Fitting a nanobody to a greasy patch with polar edges on a Ketobacter peptidase

The chemical problem at this site was how to cover a patch of aliphatic and aromatic side chains while also accommodating the charges and exposed backbone around it. Burying greasy surface is generally favorable, but a polar group that loses its water needs a new partner. The target was a peptidase S24/S26A/S26B/S26C domain-containing protein from Ketobacter sp., possibly just one domain of it, and the binder was a nanobody. All the structures and binding changes described here came from computation, and none was observed in an experiment.

Target sequence: MNVIERLIGIFKVNGKSMLPILAEGDFVITSRLLSKIRSNDLVVVEHPVYGRLVKRVLEVSNDNRLWLCGNNTSSLTPEKIGWINAEDIKGKVYFSIKK

Starting nanobody: QVQLVESGGGLVQPGGSLRLSCAASGFIGLILAMGWYRQAPGKQRELVARFFINGLAQYADSVKGRFTISGDNAKNTVYLQMNSLKPEDTAVYYCNAITLIRGRGFELGEYWGQGTQVTVSS

Predicted structure:
């Protein structure tokens, strides 16, 4: 497995918080290369309380923390998620593979 | 160029079993997933099962508990064990591969086999 393969993540989407753009059972392909993450990107993070989440970036702080939301009203609020530190970012979503 | 070679289809009685194989060759880049879709006459092609390079598997609801997908990444080959077959499983089964290709950025490639007939009838 080459270096690029090690930097790619494959994650199953669980739950309904990213409907309609991602449905439960979809898969996302991420890169761990720290490409510039911008507002409106999708990311996979490992939350210390809620575990693995797939969310949309609302804001990137000056120290590269992420403020996140879901895609609908059933999602955890940004306030409940809190700021996400760089070490908790699993990767930026580049592709999805629908069920 | 990528070639997908399916084998293992055939005629079987209801309740029987078949094992499909699909081997990929000639690919460019990394194979992220391989699996099967099926198409019965007059129906749209539907996902049956997909096996990802990291070992995760995906199944259609209609086959869960009866079908098992597995892979041998060293051989670029996936296997579909089909148990408790029903007449409703009758279809042409197409191997499918999703590849990650490096060009000016990351791109997905999608490839299809010729199909193998599975017939479940008395």
């Amino acid at each position: 497995m080459n270096v690029i393969e090690r930097l790619i993540g494959i994650f199953k989407v669980n739950g309904k918080s990213m409907l309609p753009i991602l449905a439960e059972g979809d898969f996302v392909i991420t890169s761990r290369l720290l490409s510039k993450i911008r507002s409106n990107d999708l990311v996979v993070v490992e939350h210390p309380v809620y575990g693995r989440l797939v969310k949309r970036v609302l804001e990137v702080s000056n120290d590269n923390r992420l403020w996140l939301c879901g895609n609908n009203t059933s999602s955890l609020t940004p306030e409940k998620i809190g700021w996400i530190n760089a070490e908790d970012i699993k990767g930026k979503v580049y592709f999805s593979i629908k069920k | 160029q990528v070639q997908l070679v399916e084998s293992g289809g055939g005629l079987v009685q209801p309740g029987g079993s078949l094992r499909l194989s699909c081997a990929a060759s000639g690919f460019i880049g990394l194979i992220l997933a391989m699996g099967w879709y099926r198409q019965a006459p007059g129906k749209q092609r539907e996902l049956v099962a997909r096996f990802f390079i990291n070992g995760l598997a995906q199944y259609a609801d209609s086959v869960k508990g009866r079908f098992t997908i597995s892979g041998d990444n060293a051989k670029n080959t996936v296997y579909l064990q089909m148990n408790s077959l029903k007449p409703e499983d009758t279809a042409v089964y197409y191997c499918n591969a999703i590849t990650l290709i490096r060009g000016r950025g990351f791109e997905l490639g999608e490839y299809w086999g010729q199909g193998t007939q599975v017939t479940v009838s008395s």

Numbering runs sequentially along each chain and follows no antibody scheme. At the start, the nanobody's CDR3 covered the target's Ile4, Ile8, Phe95 and Ile97, CDR2 lay over its Ile10 and Phe27, and CDR1 reached its Glu5 and Ile29. A script chose the changes. Each mutant was built on and compared with the reference, meaning the leading design at that point, initially the starting nanobody.

The first mutant had glutamate in place of Gln58 in CDR2 and tyrosine in place of Phe106 in CDR3, and its computed binding went down. Gln58 had rested against the target's Phe27 and Lys99, whereas the glutamate kept only Phe27, despite a charge that might have suited lysine. The tyrosine retained the target's Ile4 and Phe95 and added Leu34. Elsewhere, the binder's Asp61 lost its salt bridge to Lys99 and its Arg50 left the target's Ile97. Neither change could be blamed individually, and both were dropped.

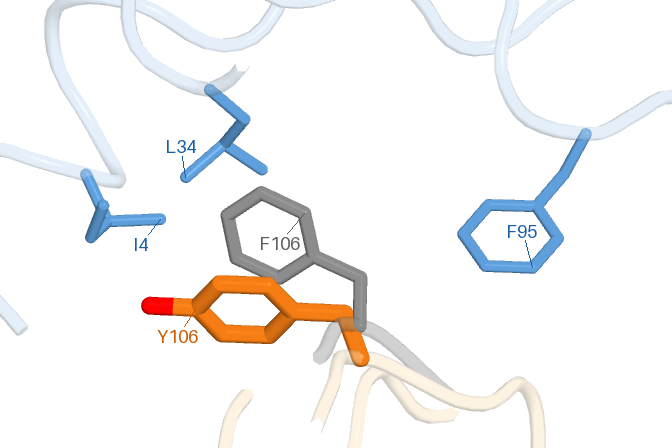
Tyrosine in place of Phe106 beside target Ile4, Leu34 and Phe95, with the old side chain gray, the new one orange and the target's residues blue. The close-ups each come from a single predicted structure, whose polar contacts are dashed; only those that persist from model to model count as bonds in the text.

Glutamine in place of Leu100 in CDR3 was predicted to diminish binding sharply. The leucine had sat against the target's Ile8 and Phe95, but the glutamine only grazed Ile4 and Ile8. Other binder residues picked up some hydrophobic contacts, while Asn54 lost its hydrogen bond to the target backbone and Asp61 its salt bridge. An amide was probably a poor match for such oily surroundings, so leucine stayed.

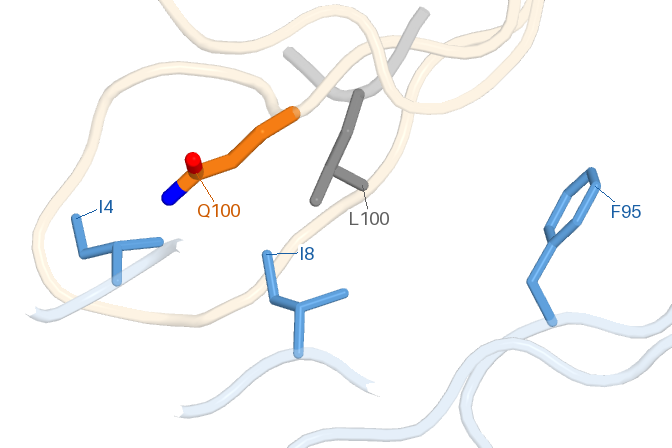
Glutamine in place of Leu100, with target Ile4, Ile8 and Phe95.

With isoleucine in place of Leu32 in CDR1, predicted affinity was higher. Both isomers leaned on the target's Ile29, so the contacts said little about why. The different branching may have fitted better, and it may have helped that the binder's Lys64 no longer sat near the similarly charged target Lys99. This mutant became the reference.

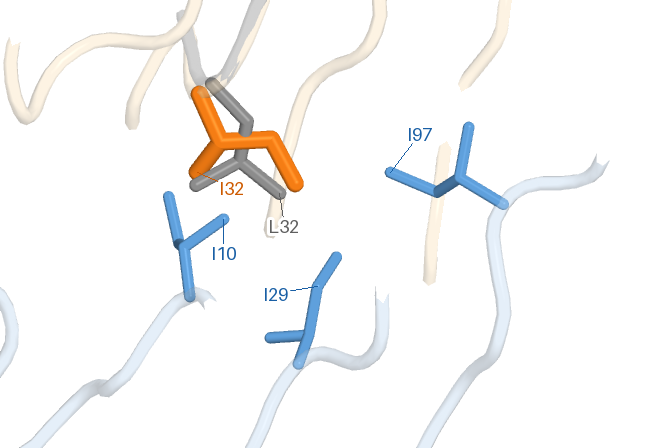
Isoleucine in place of Leu32, with target Ile10, Ile29 and Ile97.

Threonine in place of Ala57 in CDR2 left computed binding essentially unchanged. Either residue only brushed the target's Phe27, leaving the added hydroxyl and methyl little to do. Elsewhere, the binder's Arg102 reached the target's Leu34, while its Ile53 left the target's Glu5 and its Gln58 lost a hydrogen bond. The change was not kept.

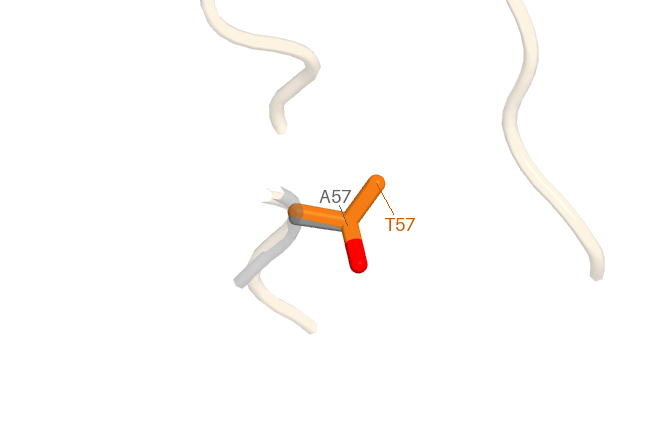
Threonine in place of Ala57, with no target residue near enough to be drawn.

For tyrosine in place of Gln58 in CDR2, the predicted effect was negative. In the reference, the glutamine hydrogen-bonded to the backbone of the target's Gly25 and lay against its Phe27. The tyrosine did neither and met Lys99 instead. A slim, flexible amide apparently suited this spot better than a bulky ring, and glutamine remained.

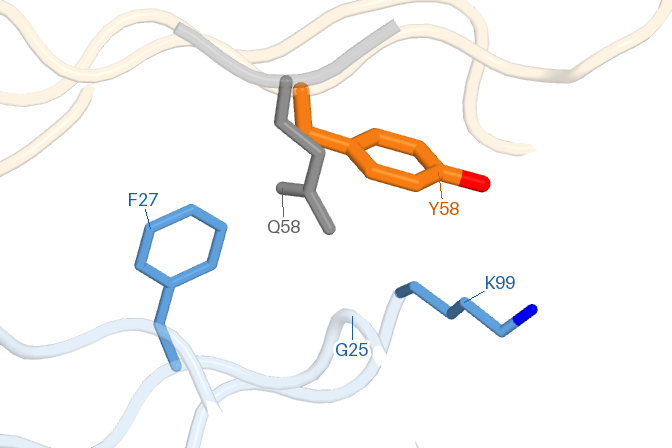
Tyrosine in place of Gln58, with target Gly25, Phe27 and Lys99.

Putting proline in place of Leu30 in CDR1 lowered predicted affinity. The contact at this position moved from the target's Glu5 to its Ile4. CDR3 suffered too, as Leu100 came away from the target's Phe95, and Phe106 from the target's Ile8 and Ser31. Proline restricts the backbone and has less reach than leucine, which may have altered how the loops were seated. It was discarded.

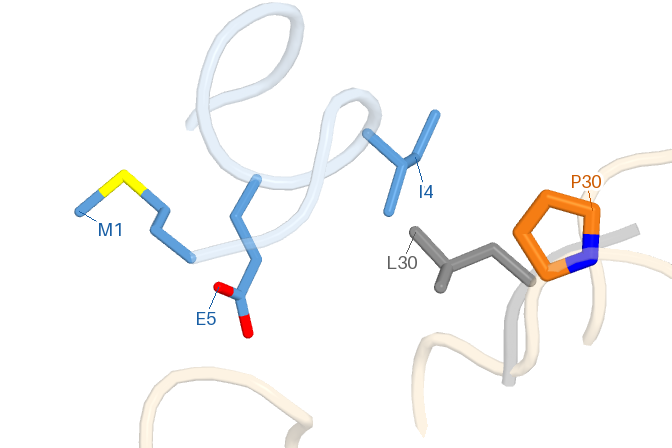
Proline in place of Leu30, with target Met1, Ile4 and Glu5.

Arginine in place of Asn54 and leucine in place of Gln58, both in CDR2, sent computed binding steeply down. Asn54 had touched the target's Ile10 and hydrogen-bonded to its backbone, while Gln58 had bonded to the backbone of the target's Gly25. The mutant could not be placed reliably, so its contacts were unknown. Removing both amides was a plausible cause, although their shares could not be separated. The reference stood.

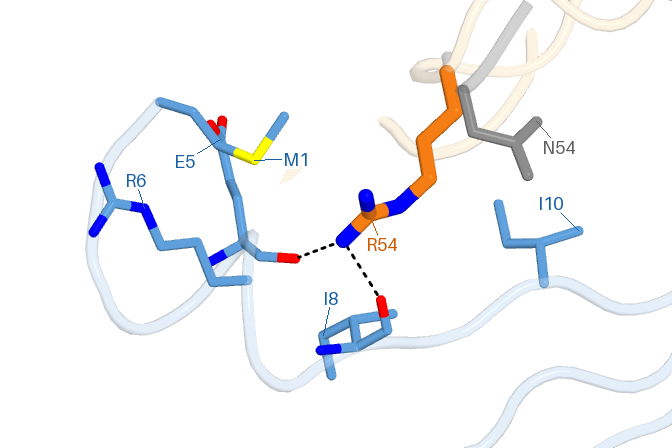
Arginine in place of Asn54, with target Met1, Glu5, Arg6, Ile8 and Ile10.

Phenylalanine in place of Ile53 in CDR2 had a neutral predicted effect. The isoleucine had lain against the target's Glu5, whereas the ring settled on its Ile8 and Ile10. Those were natural partners for an aromatic group, but the binder's Gln58 lost its bond to the target's Gly25, so gain and loss may have cancelled. Isoleucine was retained.

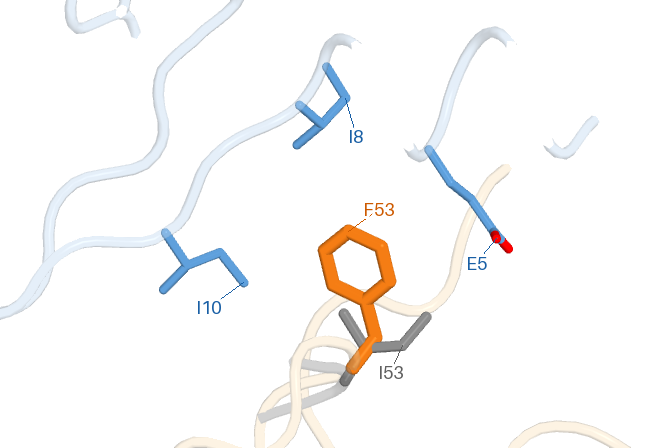
Phenylalanine in place of Ile53, with target Glu5, Ile8 and Ile10.

Isoleucine in place of Phe106 in CDR3 was predicted to diminish binding. In this reference the ring spanned the target's Ile8, Ser31, Leu34, Tyr94 and Phe95, of which the isoleucine reached only Leu34 and Phe95. Being hydrophobic seemed insufficient here without the breadth of a flat ring, and the change was dropped.

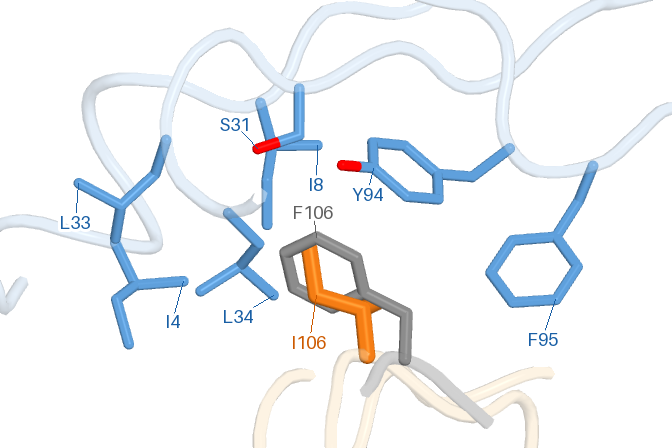
Isoleucine in place of Phe106, with target residues including Ile8, Ser31, Leu34, Tyr94 and Phe95.

Computed binding went up with histidine in place of Ile53 in CDR2. The histidine kept the contact with the target's Glu5 and added a hydrogen bond to it, which neither isoleucine nor phenylalanine could offer. The binder's Arg50 also gained a bond to the backbone of the target's Lys98, although the binder's Lys64 moved back near the target's Lys99. Giving the carboxylate a polar partner was the likeliest benefit. This mutant, carrying Ile32 and His53, became the reference.

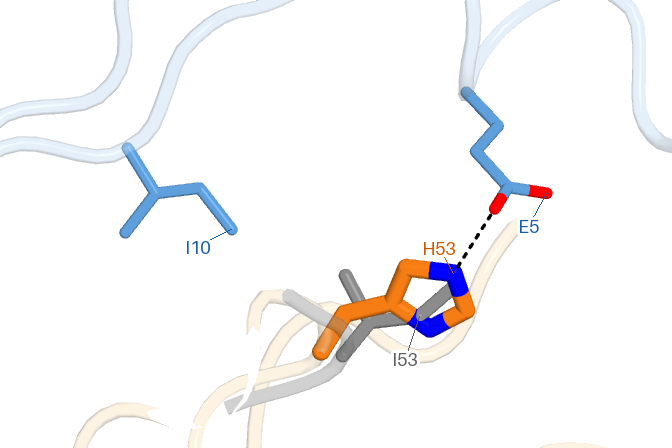
Histidine in place of Ile53, with target Glu5 and Ile10.

Lysine in place of Glu107 in CDR3 made no real difference to predicted affinity. Both side chains merely skimmed the target's Phe95, which probably explained why even reversing the charge mattered so little. Glutamate stayed.

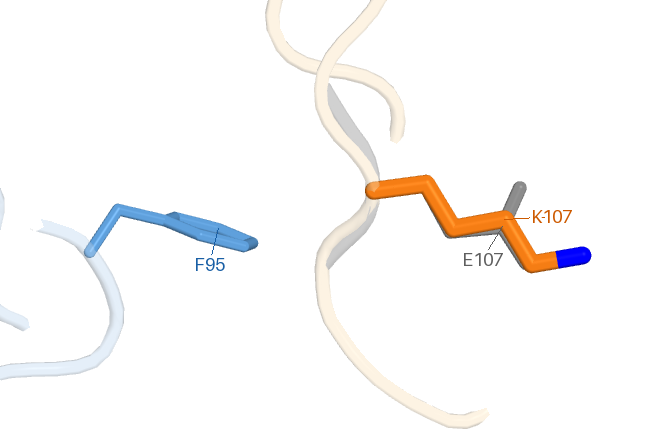
Lysine in place of Glu107, with target Phe95.

Threonine in place of Ala57 in CDR2, now alongside His53, left computed binding about level. As before, the position had only marginal contact with the target's Phe27, and this time no other contacts shifted. The reference kept its alanine.

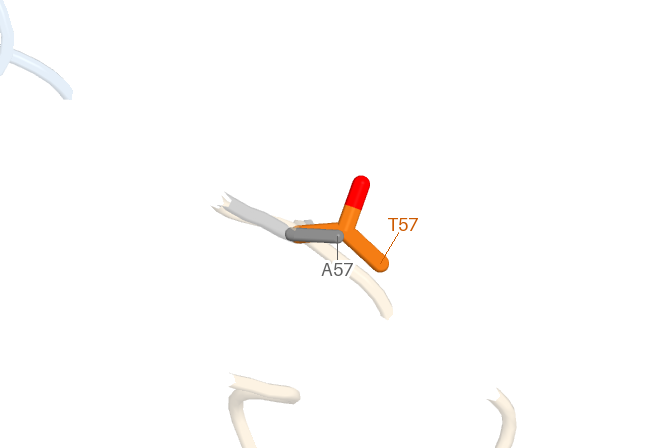
Threonine in place of Ala57, with no target residue within drawing range.

The predicted effect of asparagine in place of Gly29 in CDR1 was negative. The glycine backbone had hydrogen-bonded to the target's Asn2, which the new residue hardly reached. The neighboring Leu30 also lost the target's Asn2 and Ile4, and the binder's Phe52 lost the target's Ile97. Glycine may have allowed a close approach or a loop shape that a side chain disturbed, and it was kept.

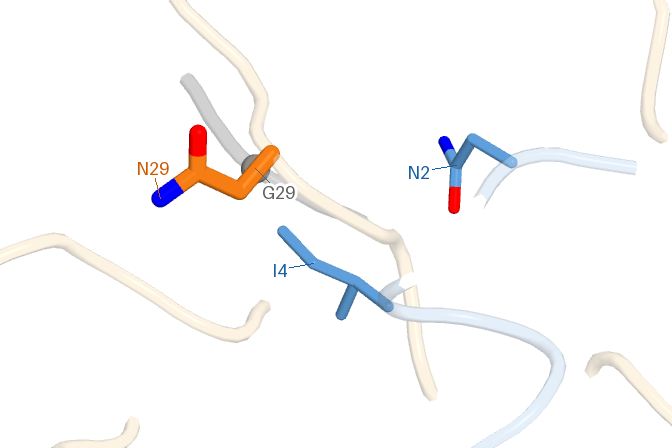
Asparagine in place of Gly29, with target Asn2 and Ile4.

With asparagine in place of Phe106 in CDR3, predicted affinity was much lower. Of the ring's partners on the target, Ile8, Ser31, Tyr94 and Phe95, only Tyr94 remained. The binder's Leu30 also left the target's Asn2 and Ile4, and its Arg50 lost the backbone bond. Isoleucine here had given up breadth, whereas asparagine gave up hydrophobicity as well, which would account for the larger predicted loss. Phenylalanine stayed.

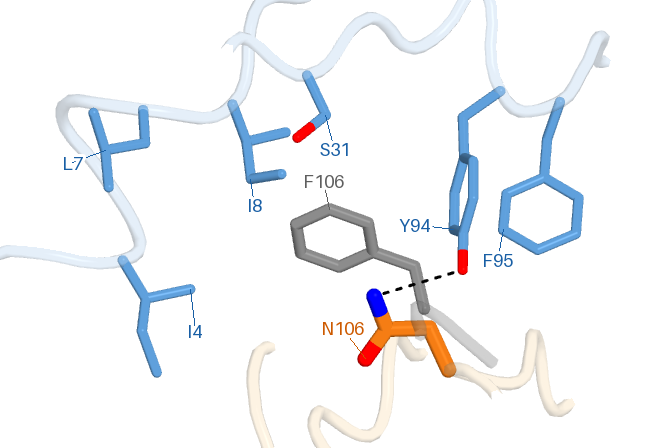
Asparagine in place of Phe106, with target residues including Ile8, Ser31, Tyr94 and Phe95.

Histidine in place of Phe52 in CDR2 was predicted to diminish binding severely. The phenylalanine had bridged the target's Ile10, Phe27 and Ile97, and no trustworthy arrangement emerged for the mutant. Presumably a smaller, polar ring could not pay for its burial among these hydrocarbons, whereas histidine at the next position had a carboxylate to bond with. The change was discarded.

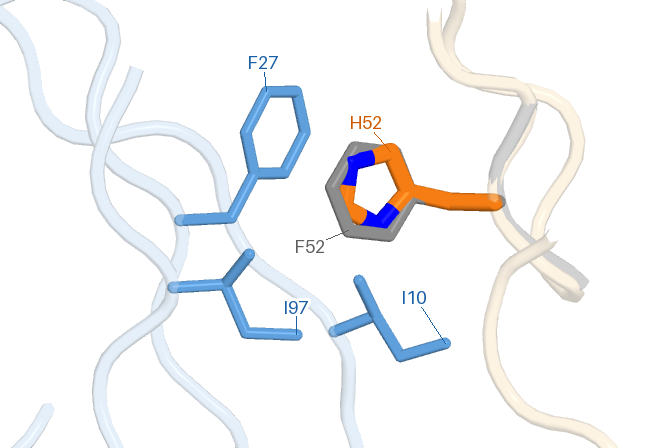
Histidine in place of Phe52, overlaid on the earlier design's pose, with target Ile10, Phe27 and Ile97.

Glycine in place of Leu56 together with threonine in place of Ala57, both in CDR2, was predicted to boost binding. Position 56 largely gave up its contact with the target's Phe27, and position 57 remained peripheral. However, the binder's Gln58 gained a hydrogen bond to the backbone of the target's Ile97, and its Leu30 reached the target's Ile8. Threonine alone had been neutral on this same reference, which pointed to the glycine, at least with threonine beside it. Less bulk or more backbone freedom may have let the loop settle better. Both changes entered the reference.

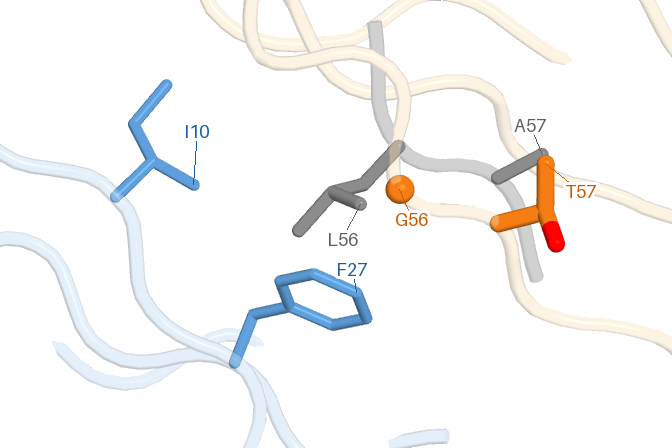
Glycine in place of Leu56 and threonine in place of Ala57, with target Ile10 and Phe27.

Computed binding went far down with leucine in place of Gly29 in CDR1 and arginine in place of Leu100 in CDR3. Gly29 had supplied the backbone bond to the target's Asn2, and Leu100 had nestled among its Ile4, Ile8 and Phe95. The mutant's placement was too uncertain to assign contacts. Crowding at the glycine and a charge in the greasy cluster were both plausible causes, consistent with the earlier single changes, but neither was isolated. Both were dropped.

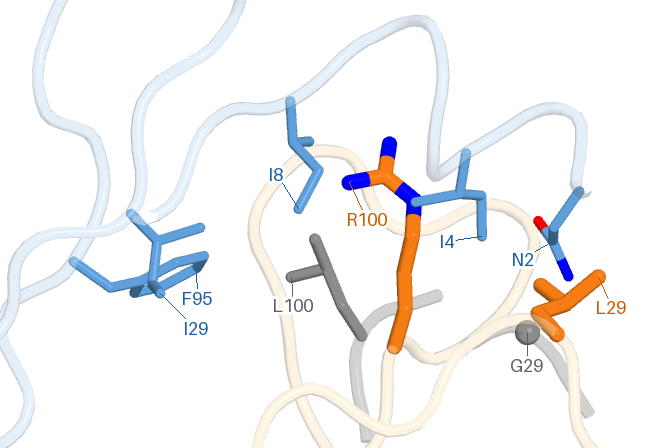
Arginine in place of Leu100 and leucine in place of Gly29, overlaid on the earlier design's pose, with target Asn2, Ile4, Ile8, Ile29 and Phe95.

Leucine in place of Tyr59 in CDR2 plus leucine in place of Ile98 in CDR3 had no appreciable predicted effect. Position 59 stayed at the fringe of the target's Lys99, and position 98 stayed against the target's Ile97. A peripheral change and a swap of isomers apparently disturbed little, and neither was adopted.

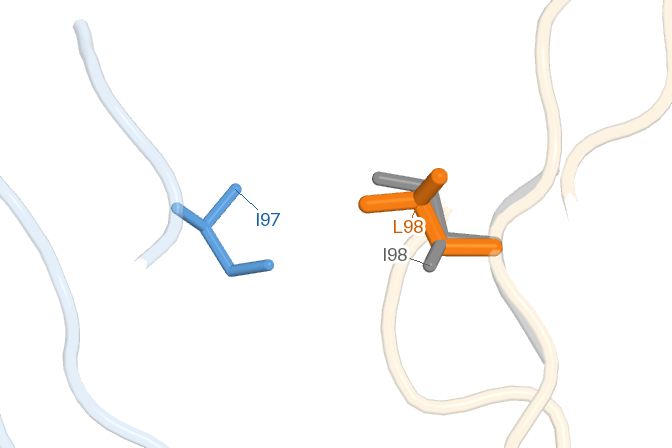
Leucine in place of Ile98, with target Ile97.

The best design overall therefore differed from the start by Ile32, His53, Gly56 and Thr57. Its predicted affinity was far higher than that of the starting nanobody, and its interface was modelled with confidence.

Final nanobody: QVQLVESGGGLVQPGGSLRLSCAASGFIGLIIAMGWYRQAPGKQRELVARFFHNGGTQYADSVKGRFTISGDNAKNTVYLQMNSLKPEDTAVYYCNAITLIRGRGFELGEYWGQGTQVTVSS

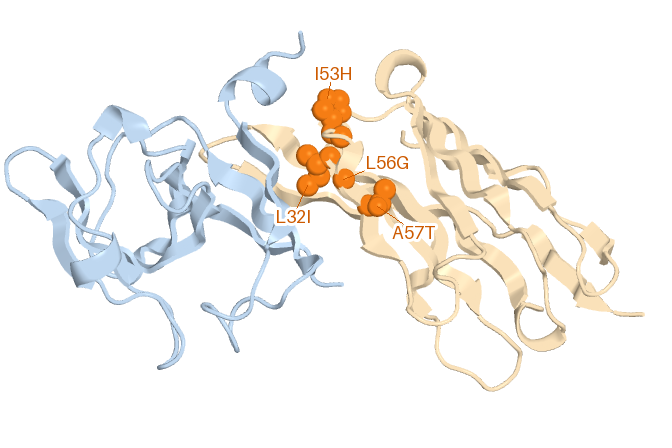
The whole final complex, with the target pale blue, the binder pale orange and the side chains that differ from the start as orange spheres.

For this target, the predictions favored a hydrophobic center supplied by three binder positions. These were phenylalanine at 52 over the target's Ile10, Phe27 and Ile97, leucine at 100 against its Ile4, Ile8 and Phe95, and a broad ring at 106 reaching from its Ile8 to Tyr94 and Phe95. In CDR1 they favored leucine at 30 along the target's N-terminal helix and isoleucine at 32 against its Ile29.

Around that center, they favored hydrogen bonds and room for the loops. The binder's His53 paired with the target's Glu5, its Gln58 bonded to the target backbone, and glycine suited binder positions 29 and 56. Its Arg50, Asn54 and Asp61 also made polar contacts, though none was tested alone, while positions 57, 59 and 107 appeared tolerant of the changes tried. The things to avoid, by these predictions, were polar side chains at binder positions 52, 100 and 106, a smaller residue at 106, proline at 30, a bulky ring at 58 and added bulk at 29.